The target is the acyl-CoA-binding protein from Ferrimonas.

Target sequence: MDQFEVVMERLQQQFERAVMQMRQLPYQVDSATKLRLYGLHQQARFGNNSRTVPAPWQTIEFSKYGAWQDVKGLSAEQAMRHYIELAEAIGRSQVCH

Starting minibinder sequence: DSLFVYFVKRDEELRSLVKEDLDLDLDYDELKQQKNPSEEDKKRMKELQKAMDEVIKKIVKRVKELKQ

Predicted complex (target, then binder):
């Protein structure tokens, strides 16, 4: 396994831990922040959004589509790093009131 | 339905319910995406589905009230 593959494997593990931590989000995290996490999570797993834009009255689907579209173009590595950074910032804000 | 969008823009109560539904959906989706959910995760997913069903009932009721 080369050095790039080792770094990517460690990043994947760090990303998966961050996802587990965000699964237990405190009540203080707003929906906009959860949408950002969702978009980055989808981008990291599946790459660019290839779904058809939903109708505006499908409000949940429309919001999720937009959140994923907002991160279009990020590589899996970039999406994972951004997710981890946001998760760490959330963790810091919950400890420091 | 363009009427639904119109009501969401103008009614604070309906807007709050839609936001709550979105918040619950995001929590549910995060659990659903994991490869091997625990029994605790499966129980929480059921609780979230029940909560979303209740919010949807309130949304339907509020839309009917707004239509008169």

All structures and binding outcomes described here were computed, not measured.

## Round 1: position 25

Binder aspartate 25, which lay against the target's Ile60 and formed a salt bridge with its Lys64, was changed to serine. Predicted binding was reduced, and the starting design was kept. Serine hydrogen-bonded to Lys64 but no longer reached Ile60, and a short, neutral side chain was probably a poor substitute for the charge pair.

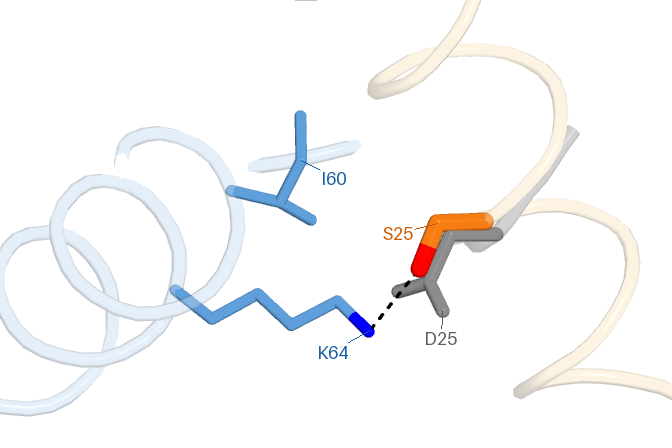
Binder aspartate 25 to serine near target Ile60 and Lys64, with the old side chain gray, the new one orange and target residues blue. In every panel, a dashed line is a polar contact in that particular model; a bond that most other predictions lack is treated as absent in the text.

## Round 2: positions 27 and 34

Binder aspartate 27, salt-bridged to target Lys34, became glutamate, and binder glutamine 34, resting on target Arg23, became methionine. The pair ranked worse and was dropped. Methionine still met Arg23, but the longer acid found no steady partner. Binder Phe4 also lost target Trp57 and Thr59, and binder Asp25 came close to the like-charged target Glu61. The broken salt bridge was a plausible cause, though neither replacement was tested alone.

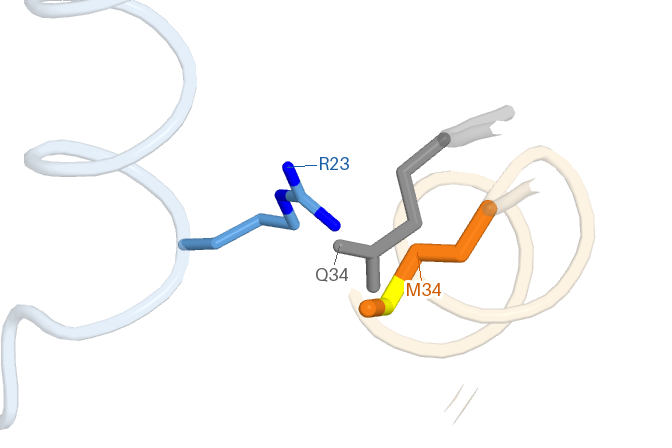
Binder glutamine 34 to methionine, with target Arg23.

## Round 3: position 29

Binder aspartate 29, another salt-bridge partner of target Lys64, was changed to leucine. The calculation strongly disfavored it, so the starting design stood. The variant could not be placed on the target with confidence, leaving no contacts to interpret. Putting a hydrocarbon beside the lysine's charge may have removed an important anchor.

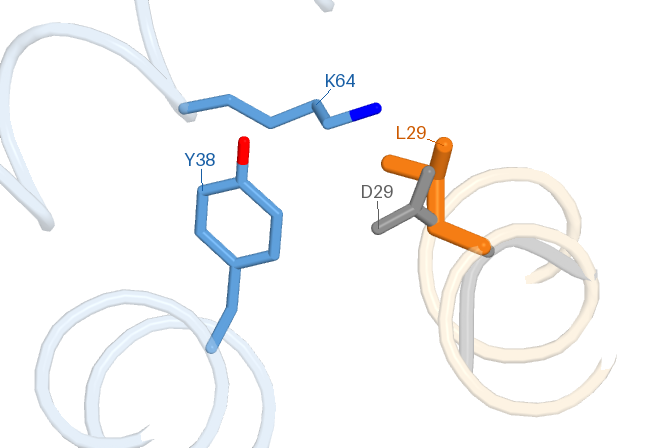
Binder aspartate 29 to leucine, laid onto the earlier design's pose, with target Tyr38 and Lys64.

## Round 4: position 21

Binder aspartate 21 sat against target Ile60 and was replaced with methionine. This ranked worse than the starting design and was not kept. Methionine touched the same isoleucine, while binder Phe4 lost contact with target Trp57. A nonpolar side chain might have seemed the better match, and the contacts did not clearly explain the decline.

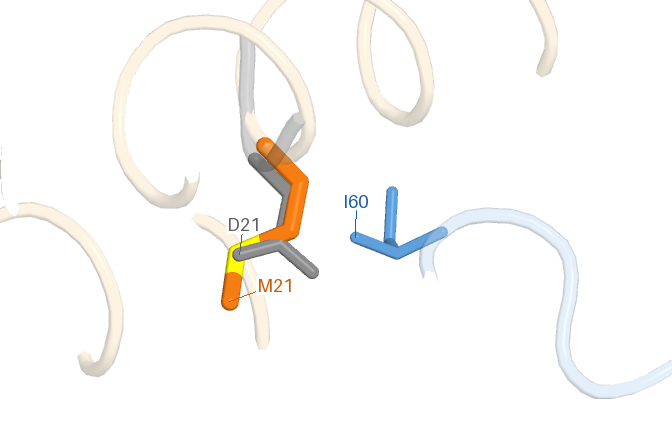
Binder aspartate 21 to methionine, with target Ile60.

## Round 5: position 30

The replacement was glutamate 30 to methionine, at a helical binder position that hydrogen-bonded to target His41. Predicted binding improved, making this the best design so far. Methionine nestled against the target's Met22, Arg23, Leu25 and Leu37, a largely nonpolar patch that probably suited it better than a carboxylate. Binder Gln34 gained a hydrogen bond to the backbone of target Val19, and binder Asp41 a salt bridge with target Arg23, although some contacts elsewhere lapsed, including binder Leu26 with target Tyr38.

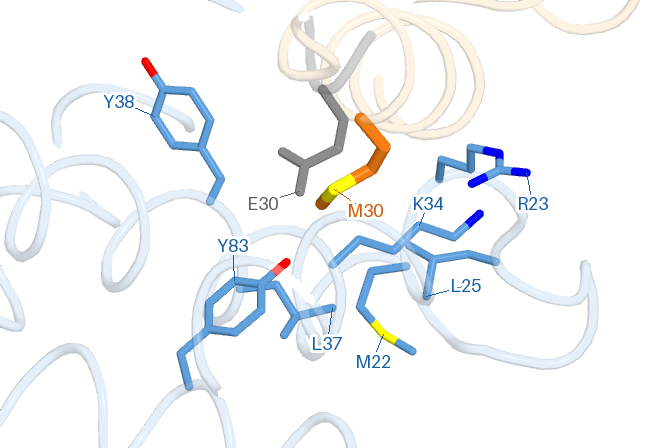
Binder glutamate 30 to methionine, with target Met22, Arg23, Leu25, Lys34, Leu37, Tyr38 and Tyr83.

## Round 6: positions 23, 30, 33 and 40

The binder took four replacements: aspartate 23 to serine, methionine 30 to phenylalanine, glutamine 33 to serine and glutamate 40 to alanine. Asp23 had bonded to target Ser31 and Lys34, Met30 had occupied the nonpolar patch, Gln33 had hydrogen-bonded to target His41, and Glu40 had no steady partner.

The set ranked worse than the round 5 design and was discarded. Ser23 hydrogen-bonded to target Lys34 and Ser33 to target Arg23, while Ala40 made no lasting contact. Phe30 reached target Lys34 and Tyr38 but lost Met22. The rigid ring may have fitted less well, but this round could not separate the four effects.

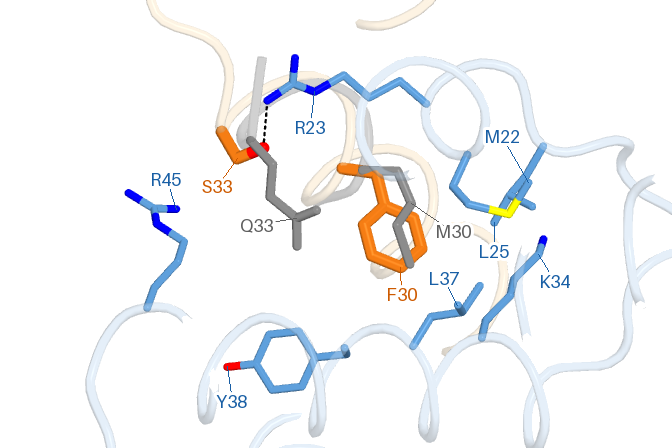
Binder methionine 30 to phenylalanine and glutamine 33 to serine, with target Met22, Arg23, Leu25, Lys34, Leu37, Tyr38 and Arg45.

## Round 7: positions 2 and 21

Binder serine 2 was changed to methionine and aspartate 21 to leucine. The old residues only grazed target Trp57 and Ile60, respectively. Predicted binding fell, and neither replacement was kept. Both new side chains settled more fully against those partners, but the binder's Gln34 hydrogen bond and Asp41 salt bridge from round 5 disappeared. The added nonpolar contact may not have made up for them.

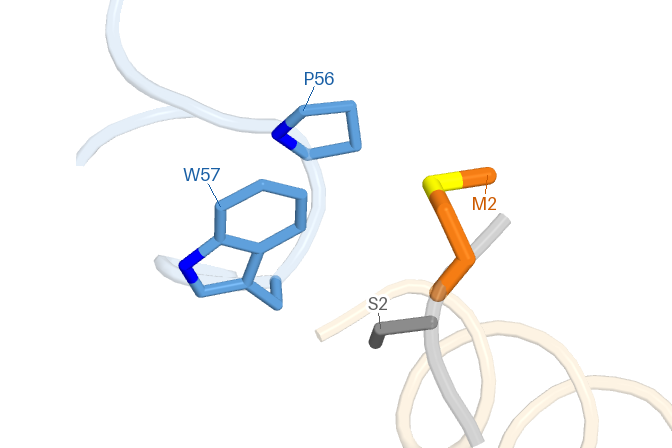
Binder serine 2 to methionine, with target Pro56 and Trp57.

## Round 8: positions 23 and 33

Binder aspartate 23 to serine and glutamine 33 to serine were tried as a pair, replacing the partners of target Ser31 and Lys34 and of target His41. The ranking was essentially unchanged, and round 5 remained the best design so far. The serines again hydrogen-bonded to target Lys34 and Arg23, and binder Leu26 gained target Tyr38 and Lys64, perhaps offsetting the lost bonds. This suggested that the decline in round 6 involved Phe30 or Ala40, more plausibly the ring at the interface.

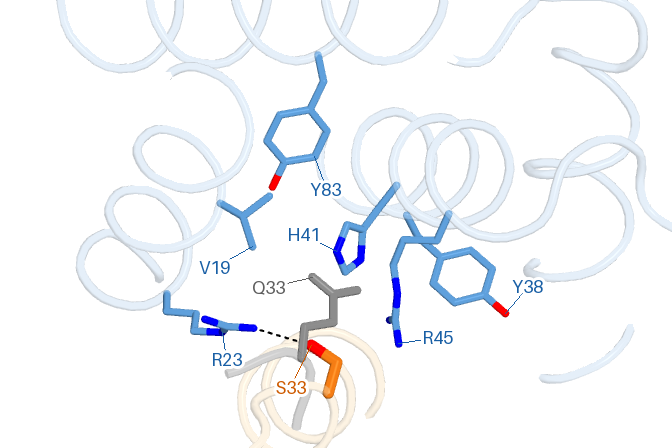
Binder glutamine 33 to serine, with target Val19, Arg23, Tyr38, His41, Arg45 and Tyr83.

## Round 9: position 23

Binder aspartate 23 to serine was then tested alone, removing a hydrogen bond to target Ser31 and a salt bridge to target Lys34. The calculation showed no real preference, so it was not adopted. Serine hydrogen-bonded to Lys34, and a neutral polar group apparently sufficed here.

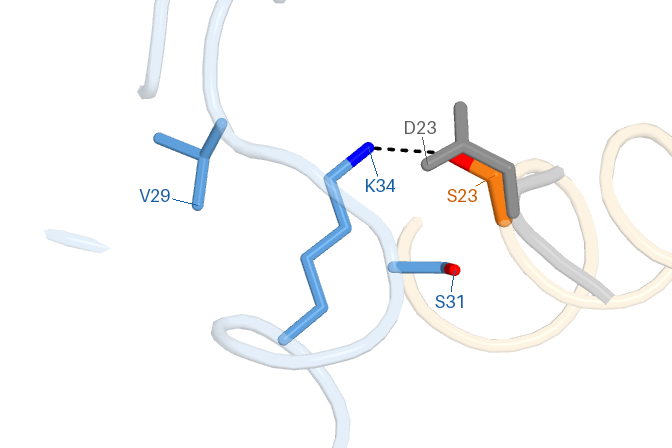
Binder aspartate 23 to serine, with target Val29, Ser31 and Lys34.

## Round 10: positions 2, 18, 31 and 40

The binder replacements were serine 2 to arginine, valine 18 to threonine, leucine 31 to lysine and glutamate 40 to tyrosine. Ser2 had brushed target Trp57, Val18 and Leu31 had rested on target Thr59 and Arg23, respectively, and Glu40 had no stable contact.

This variant ranked far worse and was set aside. Thr18 lost Thr59, Lys31 hydrogen-bonded to the backbone of Arg23, and Arg2 and Tyr40 added no firm contact. The binder's Gln34 and Asp41 bonds also went. Losing nonpolar contacts and putting a positive charge near an arginine could both have hurt, but neither was isolated.

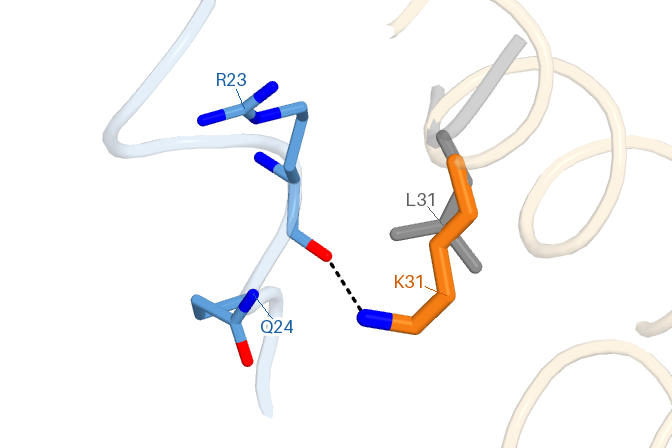
Binder leucine 31 to lysine, with target Arg23 and Gln24.

## Round 11: position 2

Binder serine 2, at the fringe of target Trp57, was changed to methionine on its own. Predicted binding stayed about the same, and the round 5 design was retained. Methionine lay against the tryptophan without evident benefit. That pointed to Leu21 as the likelier liability in round 7, consistent with methionine at that position in round 4.

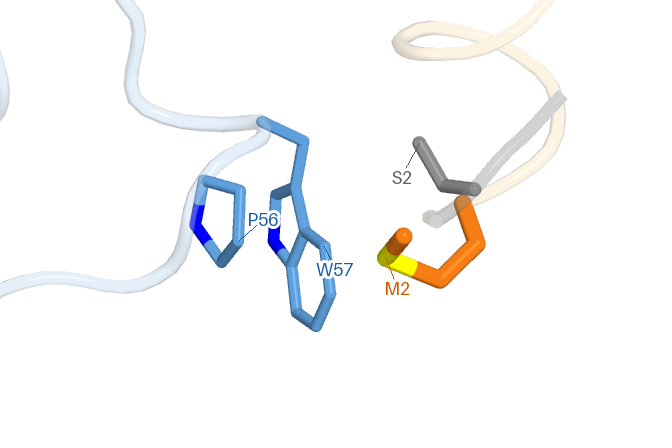
Binder serine 2 to methionine, with target Pro56 and Trp57.

## Round 12: positions 23, 33, 41 and 60

Binder aspartate 23 to serine and glutamine 33 to serine were combined with aspartate 41 to serine and valine 60 to alanine. Asp23 had engaged target Ser31 and Lys34, Gln33 target His41, and Asp41 target Arg23, while Val60 had no steady target contact.

The calculation favored the combination, and all four were carried into the new best design so far. Ser23 and Ser33 bonded as in round 8, and Ser41 and Ala60 made no lasting target contact. Binder Leu26 regained target Tyr38, and binder Met30 traded target Leu37 for Val19 and formed a backbone hydrogen bond to Arg23. Since the first two replacements had been neutral together, the gain probably required Ser41, Ala60 or both, in a way the contacts did not explain.

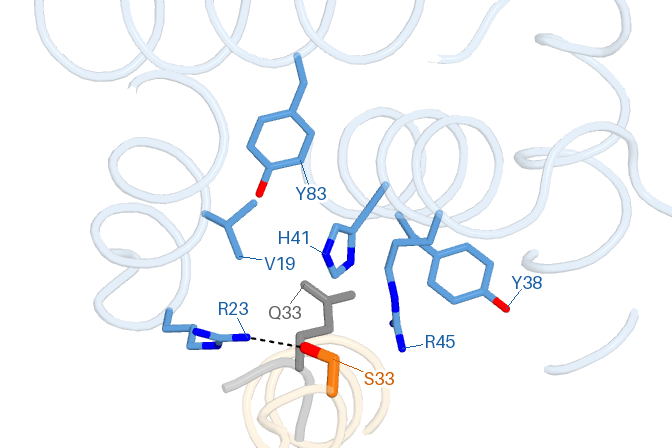
Binder glutamine 33 to serine, with target Val19, Arg23, Tyr38, His41, Arg45 and Tyr83.

## Round 13: positions 26 and 33

Binder leucine 26 became proline and serine 33 became threonine. The leucine had lain among the target's Lys34, Leu35, Tyr38 and Lys64, and the serine had hydrogen-bonded to its Arg23. Predicted binding dropped sharply from round 12, and both were rejected. No reliable bound arrangement emerged. Proline was the likelier cause, since it lacks the amide hydrogen a helix needs, though threonine was not tested separately.

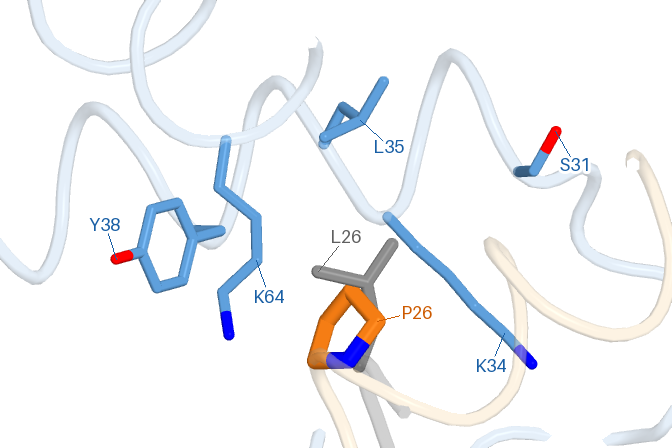
Binder leucine 26 to proline, laid onto the earlier design's pose, with target Ser31, Lys34, Leu35, Tyr38 and Lys64.

## Round 14: position 46

Lysine 46, in the binder's third helix and without a steady target partner, was changed to alanine. The result ranked level with round 12, which remained the best design so far. Alanine made no stable contact either, so the position probably mattered little, although binder Met30 slipped off target Val19.

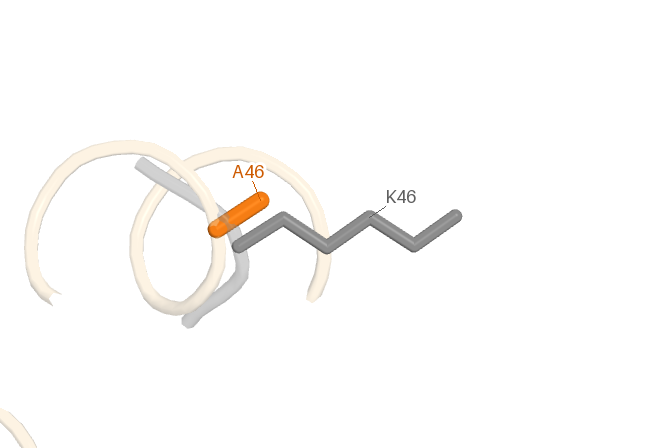
Binder lysine 46 to alanine, with no target residue close enough to be drawn.

## Round 15: position 26

The replacement was binder leucine 26 to valine, amid target Lys34, Leu35, Tyr38 and Lys64. It was heavily disfavored and was not kept. Valine held on to Lys34 and Tyr38 but lost the other two, and binder Met30 no longer rested on target Val19 or Arg23. Like proline, valine is shorter than leucine and less suited to a helix, so both reach and backbone shape may have mattered.

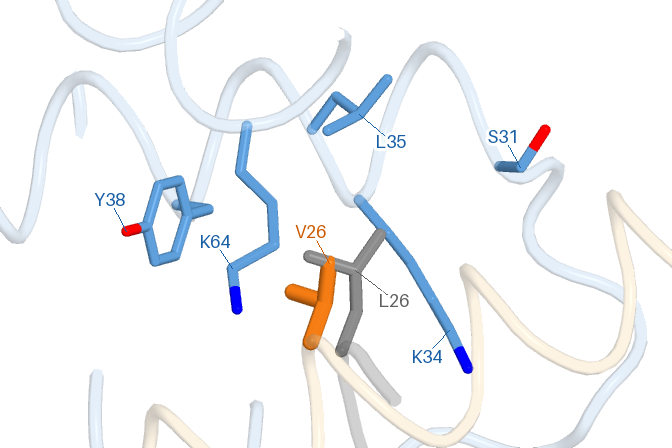
Binder leucine 26 to valine, with target Ser31, Lys34, Leu35, Tyr38 and Lys64.

## Round 16: positions 1, 4, 25 and 33

The binder received aspartate 1 to arginine, phenylalanine 4 to lysine, aspartate 25 to asparagine and serine 33 to alanine. On the target, Asp1 had skimmed Trp57, Phe4 had rested on Thr59, Asp25 had engaged Ile60 and Lys64, and Ser33 had bonded to Arg23.

Predicted binding was reduced, leaving round 12 in place. Arg1 and Ala33 had no steady partners, and Lys4 only grazed Trp57 and Thr59. Asn25 kept Ile60 but exchanged the salt bridge for a hydrogen bond. That echoed round 1, although any of these losses could have contributed.

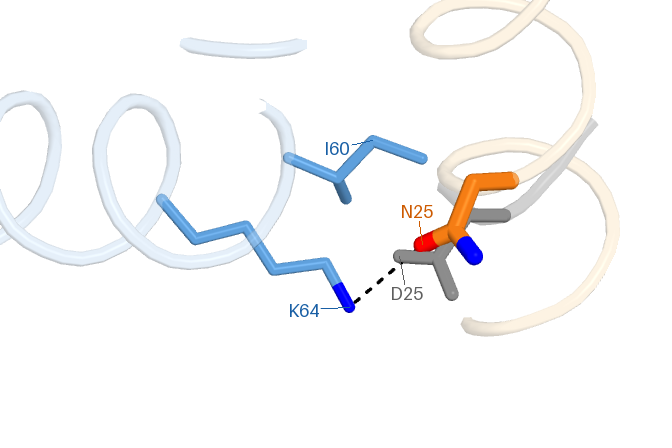
Binder aspartate 25 to asparagine, with target Ile60 and Lys64.

## Round 17: positions 2 and 30

Binder serine 2, in slight contact with target Trp57, was changed to asparagine. Binder methionine 30, which lay against target Val19 and Arg23 and bonded to the latter through its backbone, became leucine. The pair ranked better than round 12, and both were kept. Asn2 remained marginal, while Leu30 contacted target Met22 and Arg23 and preserved the backbone bond. A better fit of leucine was the likelier explanation, but it was not tested alone.

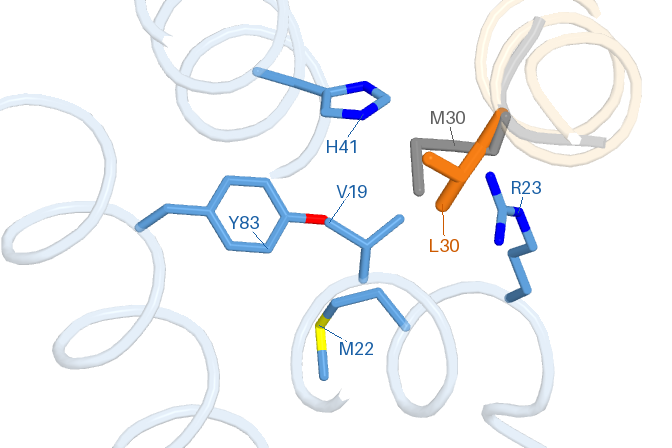
Binder methionine 30 to leucine, with target Val19, Met22, Arg23, His41 and Tyr83.

## The final design and the target's preferences

The round 17 design was the best overall. It ranked far better than the start and had a confidently predicted interface, carrying the new binder residues Asn2, Ser23, Leu30, Ser33, Ser41 and Ala60.

Final sequence: DNLFVYFVKRDEELRSLVKEDLSLDLDYDLLKSQKNPSEESKKRMKELQKAMDEVIKKIAKRVKELKQ

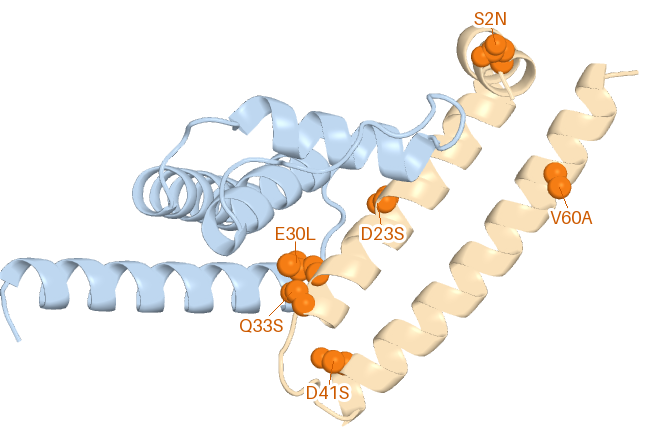
The final complex, with the target pale blue, the binder pale orange and side chains that differ from the start as orange spheres.

The predictions favored an interface carried mainly by the binder's second helix. They favored leucine at binder position 26, spanning target Lys34, Leu35, Tyr38 and Lys64, and an aliphatic side chain, methionine or leucine, at position 30 near target Met22 and Arg23. Target Lys64 was best served by aspartates at binder positions 25 and 29, and the best design also kept binder Asp27 paired with target Lys34. Serine sufficed at binder positions 23 and 33, hydrogen-bonding to target Lys34 and Arg23.

Nonpolar contacts completed the modelled interface, though none was tested alone: binder Phe4 and Val5 around target Pro56, Trp57 and Thr59, binder Leu22 against target Leu35, Ile60 and Ser63, and binder Leu31 on target Arg23.

The predictions argued against shortening binder Leu26, neutralizing the acids facing target Lys64, or placing a large nonpolar residue at binder position 21. Proline at 26, phenylalanine at 30, glutamate at 27 and lysine at 4 or 31 appeared only in disfavored combinations, so the case against them was less direct.